The target is an acyl carrier protein from Streptomycetaceae, possibly just one domain of it: MNSLYEPIKKCVVEHFNIPADVIHPDITLEDLGLDSLAVVELVCVLKDELGLRAPAGEELASLRNTFGQAVAVVERAQEATGTPVQPATGEPVPSA

The starting design is an 83-residue minibinder: SNPSAEIAKSVKRYMESRIIRILKIEDREEFKEMMKDFIEDLKMQIEILEQAEEIDEDIKELIEWLKNMLERAEKLLERLEAQ

Co-folded model of the target and the binder:
Amino acid sequence: MNSLYEPIKKCVVEHFNIPADVIHPDITLEDLGLDSLAVVELVCVLKDELGLRAPAGEELASLRNTFGQAVAVVERAQEATGTPVQPATGEPVPSA
Amino acid sequence: SNPSAEIAKSVKRYMESRIIRILKIEDREEFKEMMKDFIEDLKMQIEILEQAEEIDEDIKELIEWLKNMLERAEKLLERLEAQ
Repeated sequence: MNSLYEPIKKCVVEHFNIPADVIHPDITLEDLGLDSLAVVELVCVLKDELGLRAPAGEELASLRNTFGQAVAVVERAQEATGTPVQPATGEPVPSA
Repeated sequence: SNPSAEIAKSVKRYMESRIIRILKIEDREEFKEMMKDFIEDLKMQIEILEQAEEIDEDIKELIEWLKNMLERAEKLLERLEAQ
């Protein structure tokens, strides 16, 4: 979970009329009451309102994913088109 | 269960497979075209089911499920076309 969790949660609350207090990282999409079309709707909302890249559809196709997993899938999609630059030095790159 | 429940399961599985294929489309114009095709398919399924001589509770629930999807899909396409 990181910075996209709250924006995506807002989208879910607003677009699907799901109470914010039932949304937490461990609830499944199915238990939130979302179906496969809702996942398509959500992806469109994320692209149009938040400017996010769509994740690979297979990663969001299962409603057994938890909300935390779905957010992580979306977060990974923001990095998927970049060519990873791997350090040639062998030193770890500090995250700070 | 009964034949109507089996029909409902089959139609739902079919529609869900269509949705999953749409979910995989990255190109915006192709996505819109497939959404239009999906909407037409929903309308056709509803039309066929509503013309059935016997509409029991399982088929009625299926029709309601399909109509809910149709309304949502049409609203989604509207958003995509409006930008």

The site is mostly helical. It combines the target's nonpolar Leu37, Val39, Val40, Cys44 and Ala61 with its acidic Asp35, Glu41, Asp48, Glu49 and Glu58. The binder meets it with Ile19, Ile20, Leu23 and Lys24 from helix 1, Phe31 from helix 2, and Met69, Arg72, Leu76 and Arg79 from helix 3. All structures and binding changes here are computed, and none has been checked by measurement.

Each trial mutates the binder and is compared with the baseline, the best design up to that point.

Trial 1. What happens with K24Y in helix 1 and A73M in helix 3?

Prediction: The variant binds worse. Tyr24 lies against the target's Gly57 and Glu58 and hydrogen-bonds to their backbone, but cannot make lysine's salt bridge to Glu58. Met73 packs against target Leu37, which alanine only grazes. The added packing may not repay the lost charge pairing.

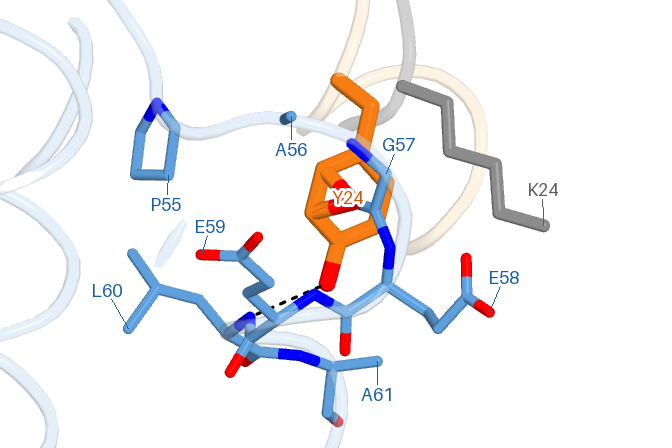
K24Y near target Gly57 and Glu58, with the old side chain gray, the new one orange and target residues blue. Only one of the repeated predictions is pictured each time, with dashes for its possible hydrogen bonds; the text goes by what most predictions agree on, which may be fewer bonds.

Trial 2. How does the binder fare with E16I in helix 1 and R72N in helix 3?

Prediction: It scores far below the baseline, and no reliable complex emerges. Glu16 only brushes target Ser36, whereas Arg72 forms salt bridges with target Asp35 and Glu41 and packs against Leu37 and Glu41. Short, neutral asparagine cannot reproduce this, making R72N the likelier cause.

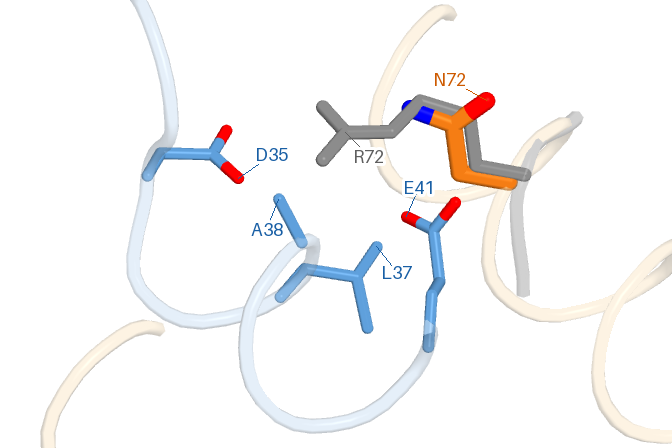
R72N laid onto the earlier design's pose, near target Asp35, Leu37 and Glu41.

Trial 3. What follows from I22A and L23M, neighbors in helix 1?

Prediction: The pair is computed to be unfavorable. Ala22 loses isoleucine's faint touch on target Val40, while Met23 keeps leucine's partners, target Val39, Val40, Gly57 and Ala61. The binder shifts, and its Arg79 separates from target Glu49. Flexible methionine may seat the helix less firmly, though either mutation could be responsible.

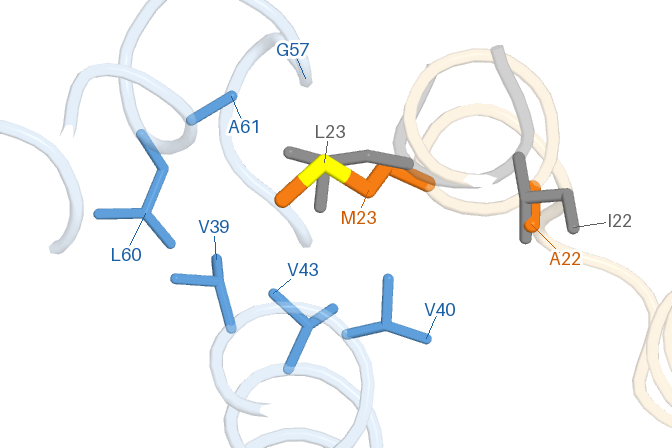
L23M and I22A near target Val39, Val40, Gly57 and Ala61.

Trial 4. What is the effect of E16K in helix 1 with R79K in helix 3?

Prediction: This design binds worse. Lys16, like glutamate, scarcely reaches target Ser36. Lys79 pairs with target Asp48 in place of arginine's partner, Glu49. Since a salt bridge survives, the contacts do not clearly explain the loss.

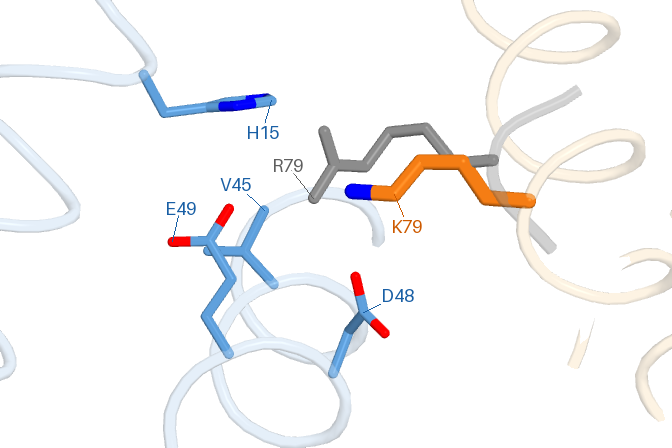
R79K near target Val45, Asp48 and Glu49.

Trial 5. Where do E16D in helix 1 and L80M in helix 3 leave the design?

Prediction: It scores about level with the baseline. The shorter Asp16 hydrogen-bonds to target Ser36, while Met80 loses leucine's slight contact with target Cys44. Binder Ile20 also leaves target Ala61, and Arg79 leaves target Glu49, so gains and losses may cancel. The starting design remains the baseline.

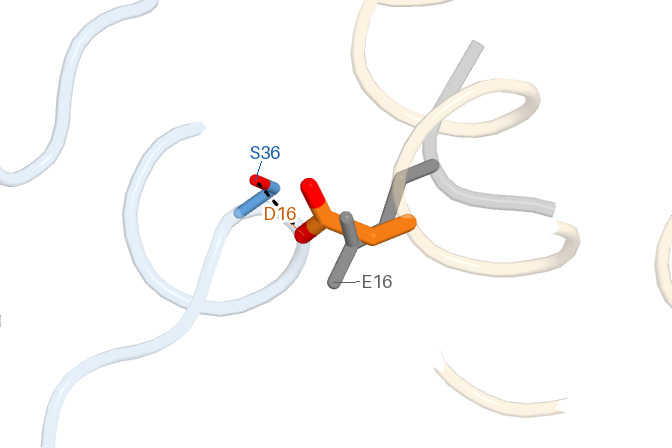
E16D beside target Ser36.

Trial 6. How do A73L and L76H, both in helix 3, affect binding?

Prediction: The variant binds far worse. Leu73 loses alanine's light touch on target Leu37. Leu76 packs against target Glu41 and Cys44, but the more polar His76 sits against Cys44 and Val45. The binder moves, making new contacts with target Cys44 and Lys47 while Ile19 and Ile20 lose their packing. These mutations seem to disturb the fit well beyond their own helix.

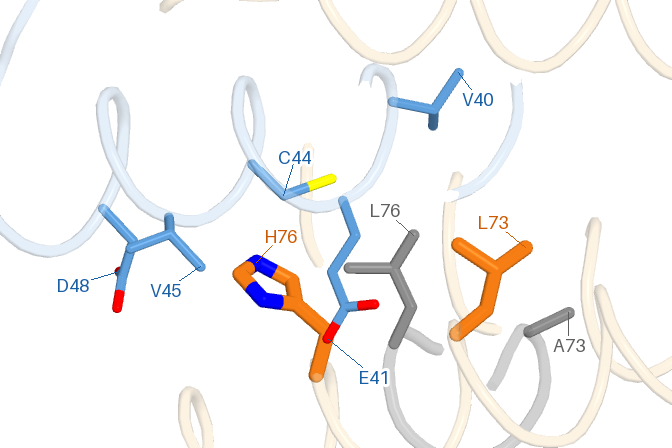
L76H and A73L near target Glu41, Cys44 and Val45.

Trial 7. What happens when E16D accompanies E26R, in the loop after helix 1?

Prediction: The design binds better and becomes the baseline, carrying both mutations forward. Asp16 hydrogen-bonds to target Ser36. Glu26 has no stable partner, but Arg26 forms a salt bridge with target Glu58. Binder Leu76 gains target Val40, while Ile20 loses target Ala61. Since E16D brings no net gain alongside L80M, the charge reversal plausibly helps on this acidic surface, although it is never tested alone.

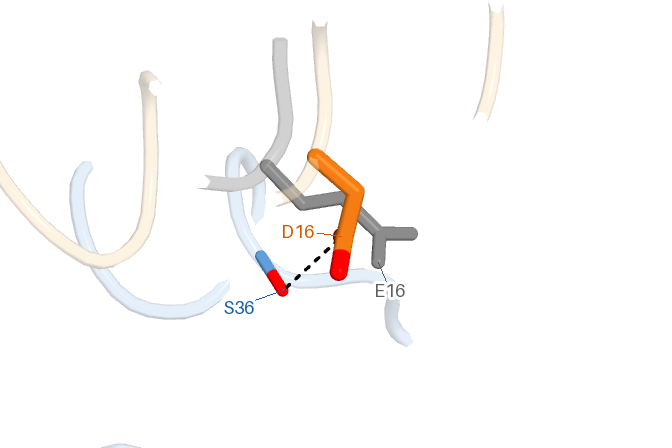
E16D and the target's Ser36.

Trial 8. What comes of K24D in helix 1 with L76K in helix 3?

Prediction: The combination is computed to be strongly unfavorable. Asp24 trades lysine's packing on target Glu58 for a hydrogen bond to the Gly57 backbone. Lys76 loses leucine's contact with target Val40 and only skims Glu41 and Cys44. The binder shifts, and despite new contacts from Asp16 and Ile20, its Leu23 and Phe31 lose nonpolar partners. A charge at position 76 probably suits this greasy patch poorly.

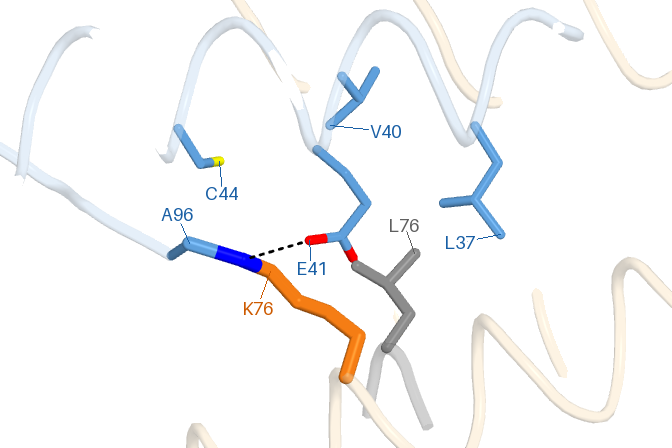
L76K near target Val40, Glu41 and Cys44.

Trial 9. How does the design respond to R72L and A73S in helix 3?

Prediction: It scores far below the baseline, with no dependable binding position. Ala73 only grazes target Leu37, so losing Arg72 is probably the larger change. Leucine offers nonpolar bulk but no charge for target Asp35 and Glu41.

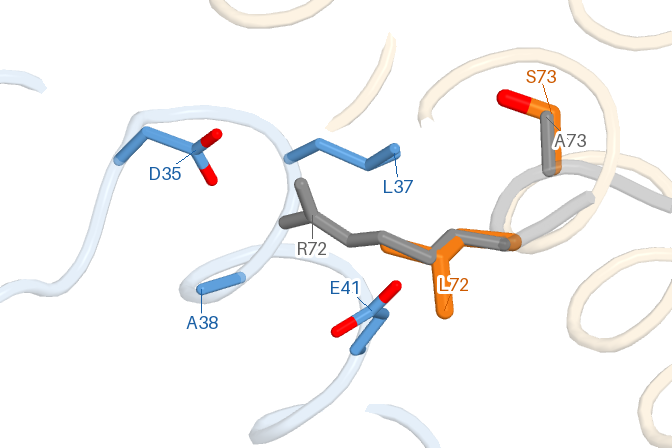
R72L and A73S laid onto the earlier design's pose, near target Asp35, Leu37 and Glu41.

Trial 10. What do K24R in helix 1 and Q83K at the C-terminus do?

Prediction: They make the design bind worse. Arg24 keeps the packing on target Glu58 and adds a salt bridge, which Lys24 does not make in this baseline. However, Lys83 loses glutamine's hydrogen bond to target Asp48, and binder Arg72 stops packing against target Glu41. Extra positive charge apparently does not guarantee a gain.

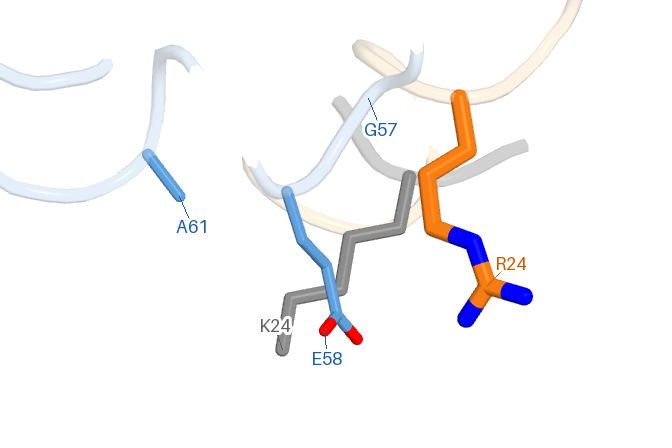
K24R near target Gly57, Glu58 and Ala61.

Trial 11. What is the outcome of R72I and R79Y in helix 3?

Prediction: The variant binds far worse and cannot be placed reliably on the target. In this baseline, Arg72 pairs with target Asp35 and Glu41, and Arg79 with Asp48. Neither replacement is charged, so the helix presumably loses its electrostatic hold.

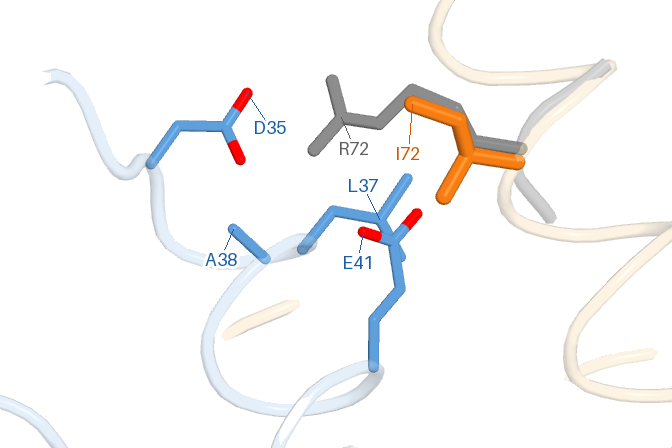
R72I laid onto the earlier design's pose, near target Asp35, Leu37 and Glu41.

Trial 12. How do R72V and L80Y in helix 3 compare with the baseline?

Prediction: They score far below it, leaving the binding geometry uncertain. Leu80 makes only marginal contact with target Cys44, while valine lacks the reach and charge that Arg72 offers target Asp35 and Glu41. Every replacement of Arg72 ends this way despite different accompanying mutations, which points to the arginine.

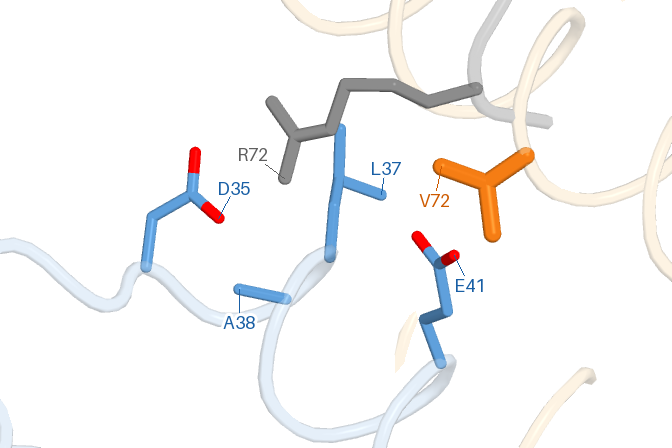
R72V near target Asp35, Leu37 and Glu41.

Trial 13. What results from K24E in helix 1 and Q83N at the C-terminus?

Prediction: The pair is computed to be unfavorable. Glu24 rests on target Gly57 and brings negative charge near Glu58, probably causing repulsion. The shorter Asn83 loses the hydrogen bond to target Asp48. Binder Ile20 regains target Ala61, but Leu23, Arg72 and Leu76 each give up some packing.

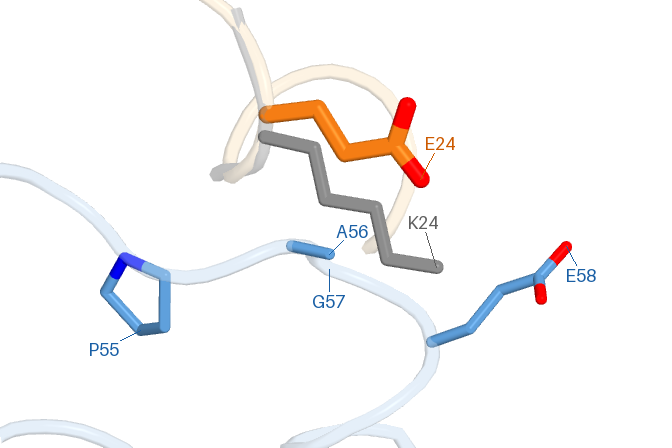
K24E near target Gly57 and Glu58, with the old binder laid onto the new pose.

Trial 14. What happens with E57R and M69L in helix 3?

Prediction: The design scores above the baseline and replaces it, keeping both mutations. Leu69 packs against target Leu37 as methionine does, and binder position 57 has no lasting target contact before or after. The contacts leave the gain unexplained, though a less flexible side chain or a more positive net charge could contribute.

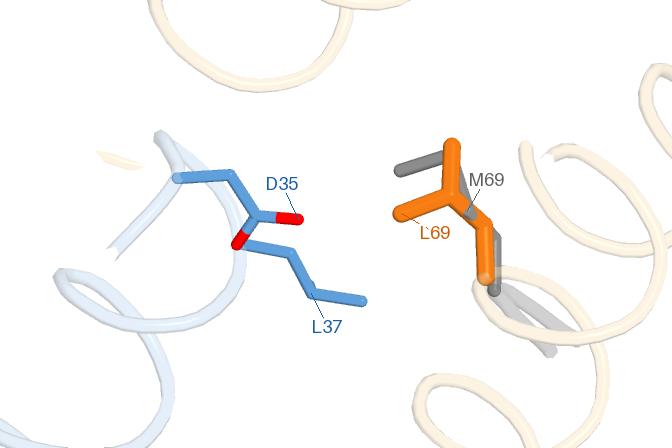
M69L near target Asp35 and Leu37.

Trial 15. How does the binder fare with L76M and R79W in helix 3?

Prediction: It binds far worse. Met76 keeps target Val40 and Glu41 but exchanges Cys44 for Leu37. Trp79 lies against target Cys44 and Asp48, giving up the salt bridges Arg79 now makes with Asp48 and Glu49. Binder Gln83 also loses its hydrogen bond to Asp48. Aromatic packing appears to be a poor substitute for these polar interactions.

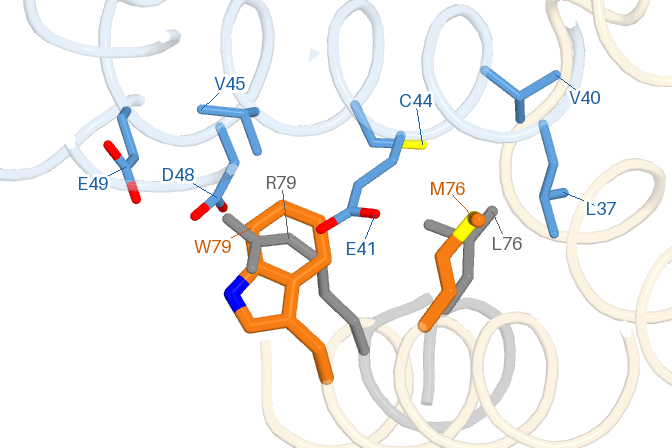
L76M and R79W near target Val40, Cys44, Asp48 and Glu49.

Trial 16. What is the effect of N2P near the N-terminus and I7F in helix 1?

Prediction: Binding is essentially unchanged, and the baseline stays. Neither position holds a contact with the target before or after mutation, which probably explains the neutral result.

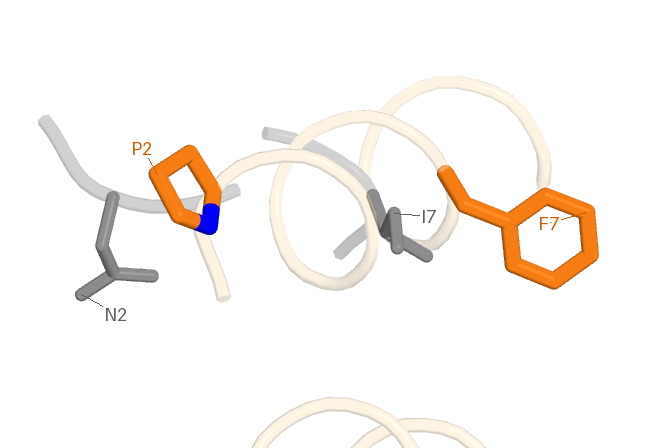
N2P and I7F, with no target residue close enough to be drawn.

The best design overall comes from trial 14 and carries E16D, E26R, E57R and M69L. It is predicted to bind far better than the start, with a confidently modelled interface.

Its sequence is: SNPSAEIAKSVKRYMDSRIIRILKIRDREEFKEMMKDFIEDLKMQIEILEQAEEIDRDIKELIEWLKNLLERAEKLLERLEAQ

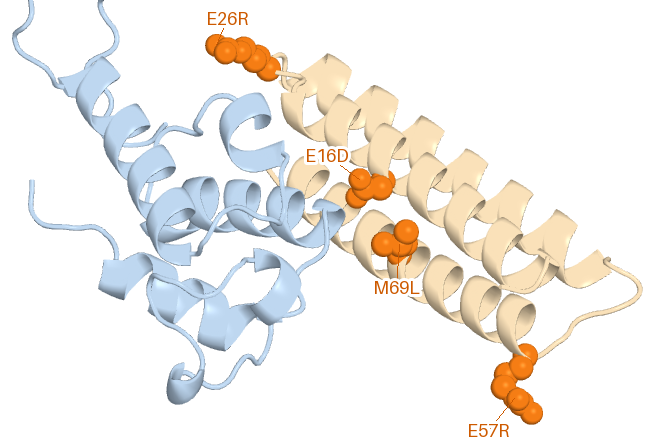
The whole final complex, with the target pale blue, the binder pale orange and side chains that differ from the start as orange spheres.

For this target, the predictions favor a nonpolar center bordered by well-placed positive charges. The binder's Ile19, Leu23, Phe31, Leu69 and Leu76 cover the target's Leu37, Val39, Val40, Cys44 and Ala61. Leucine appears preferable to methionine at position 23, and to histidine, lysine or methionine at 76.

The clearest preference is for binder Arg72, which spans target Asp35 and Glu41. Arg79 supplies the charge for target Asp48 and Glu49. At the edges, the predictions favor Lys24 against target Glu58, and hydrogen bonds from Asp16 to target Ser36 and from Gln83 to target Asp48. Arginines at binder positions 26 and 57 accompany the predicted gains, though neither holds a steady contact in the final model, and binder Arg28 sits near the like-charged target Lys47.

The changes to avoid are neutral residues at 72 or 79, polar residues at 76, and acids at 24. Because mutations are tried in pairs, these preferences remain inferences, firmest where several variants agree.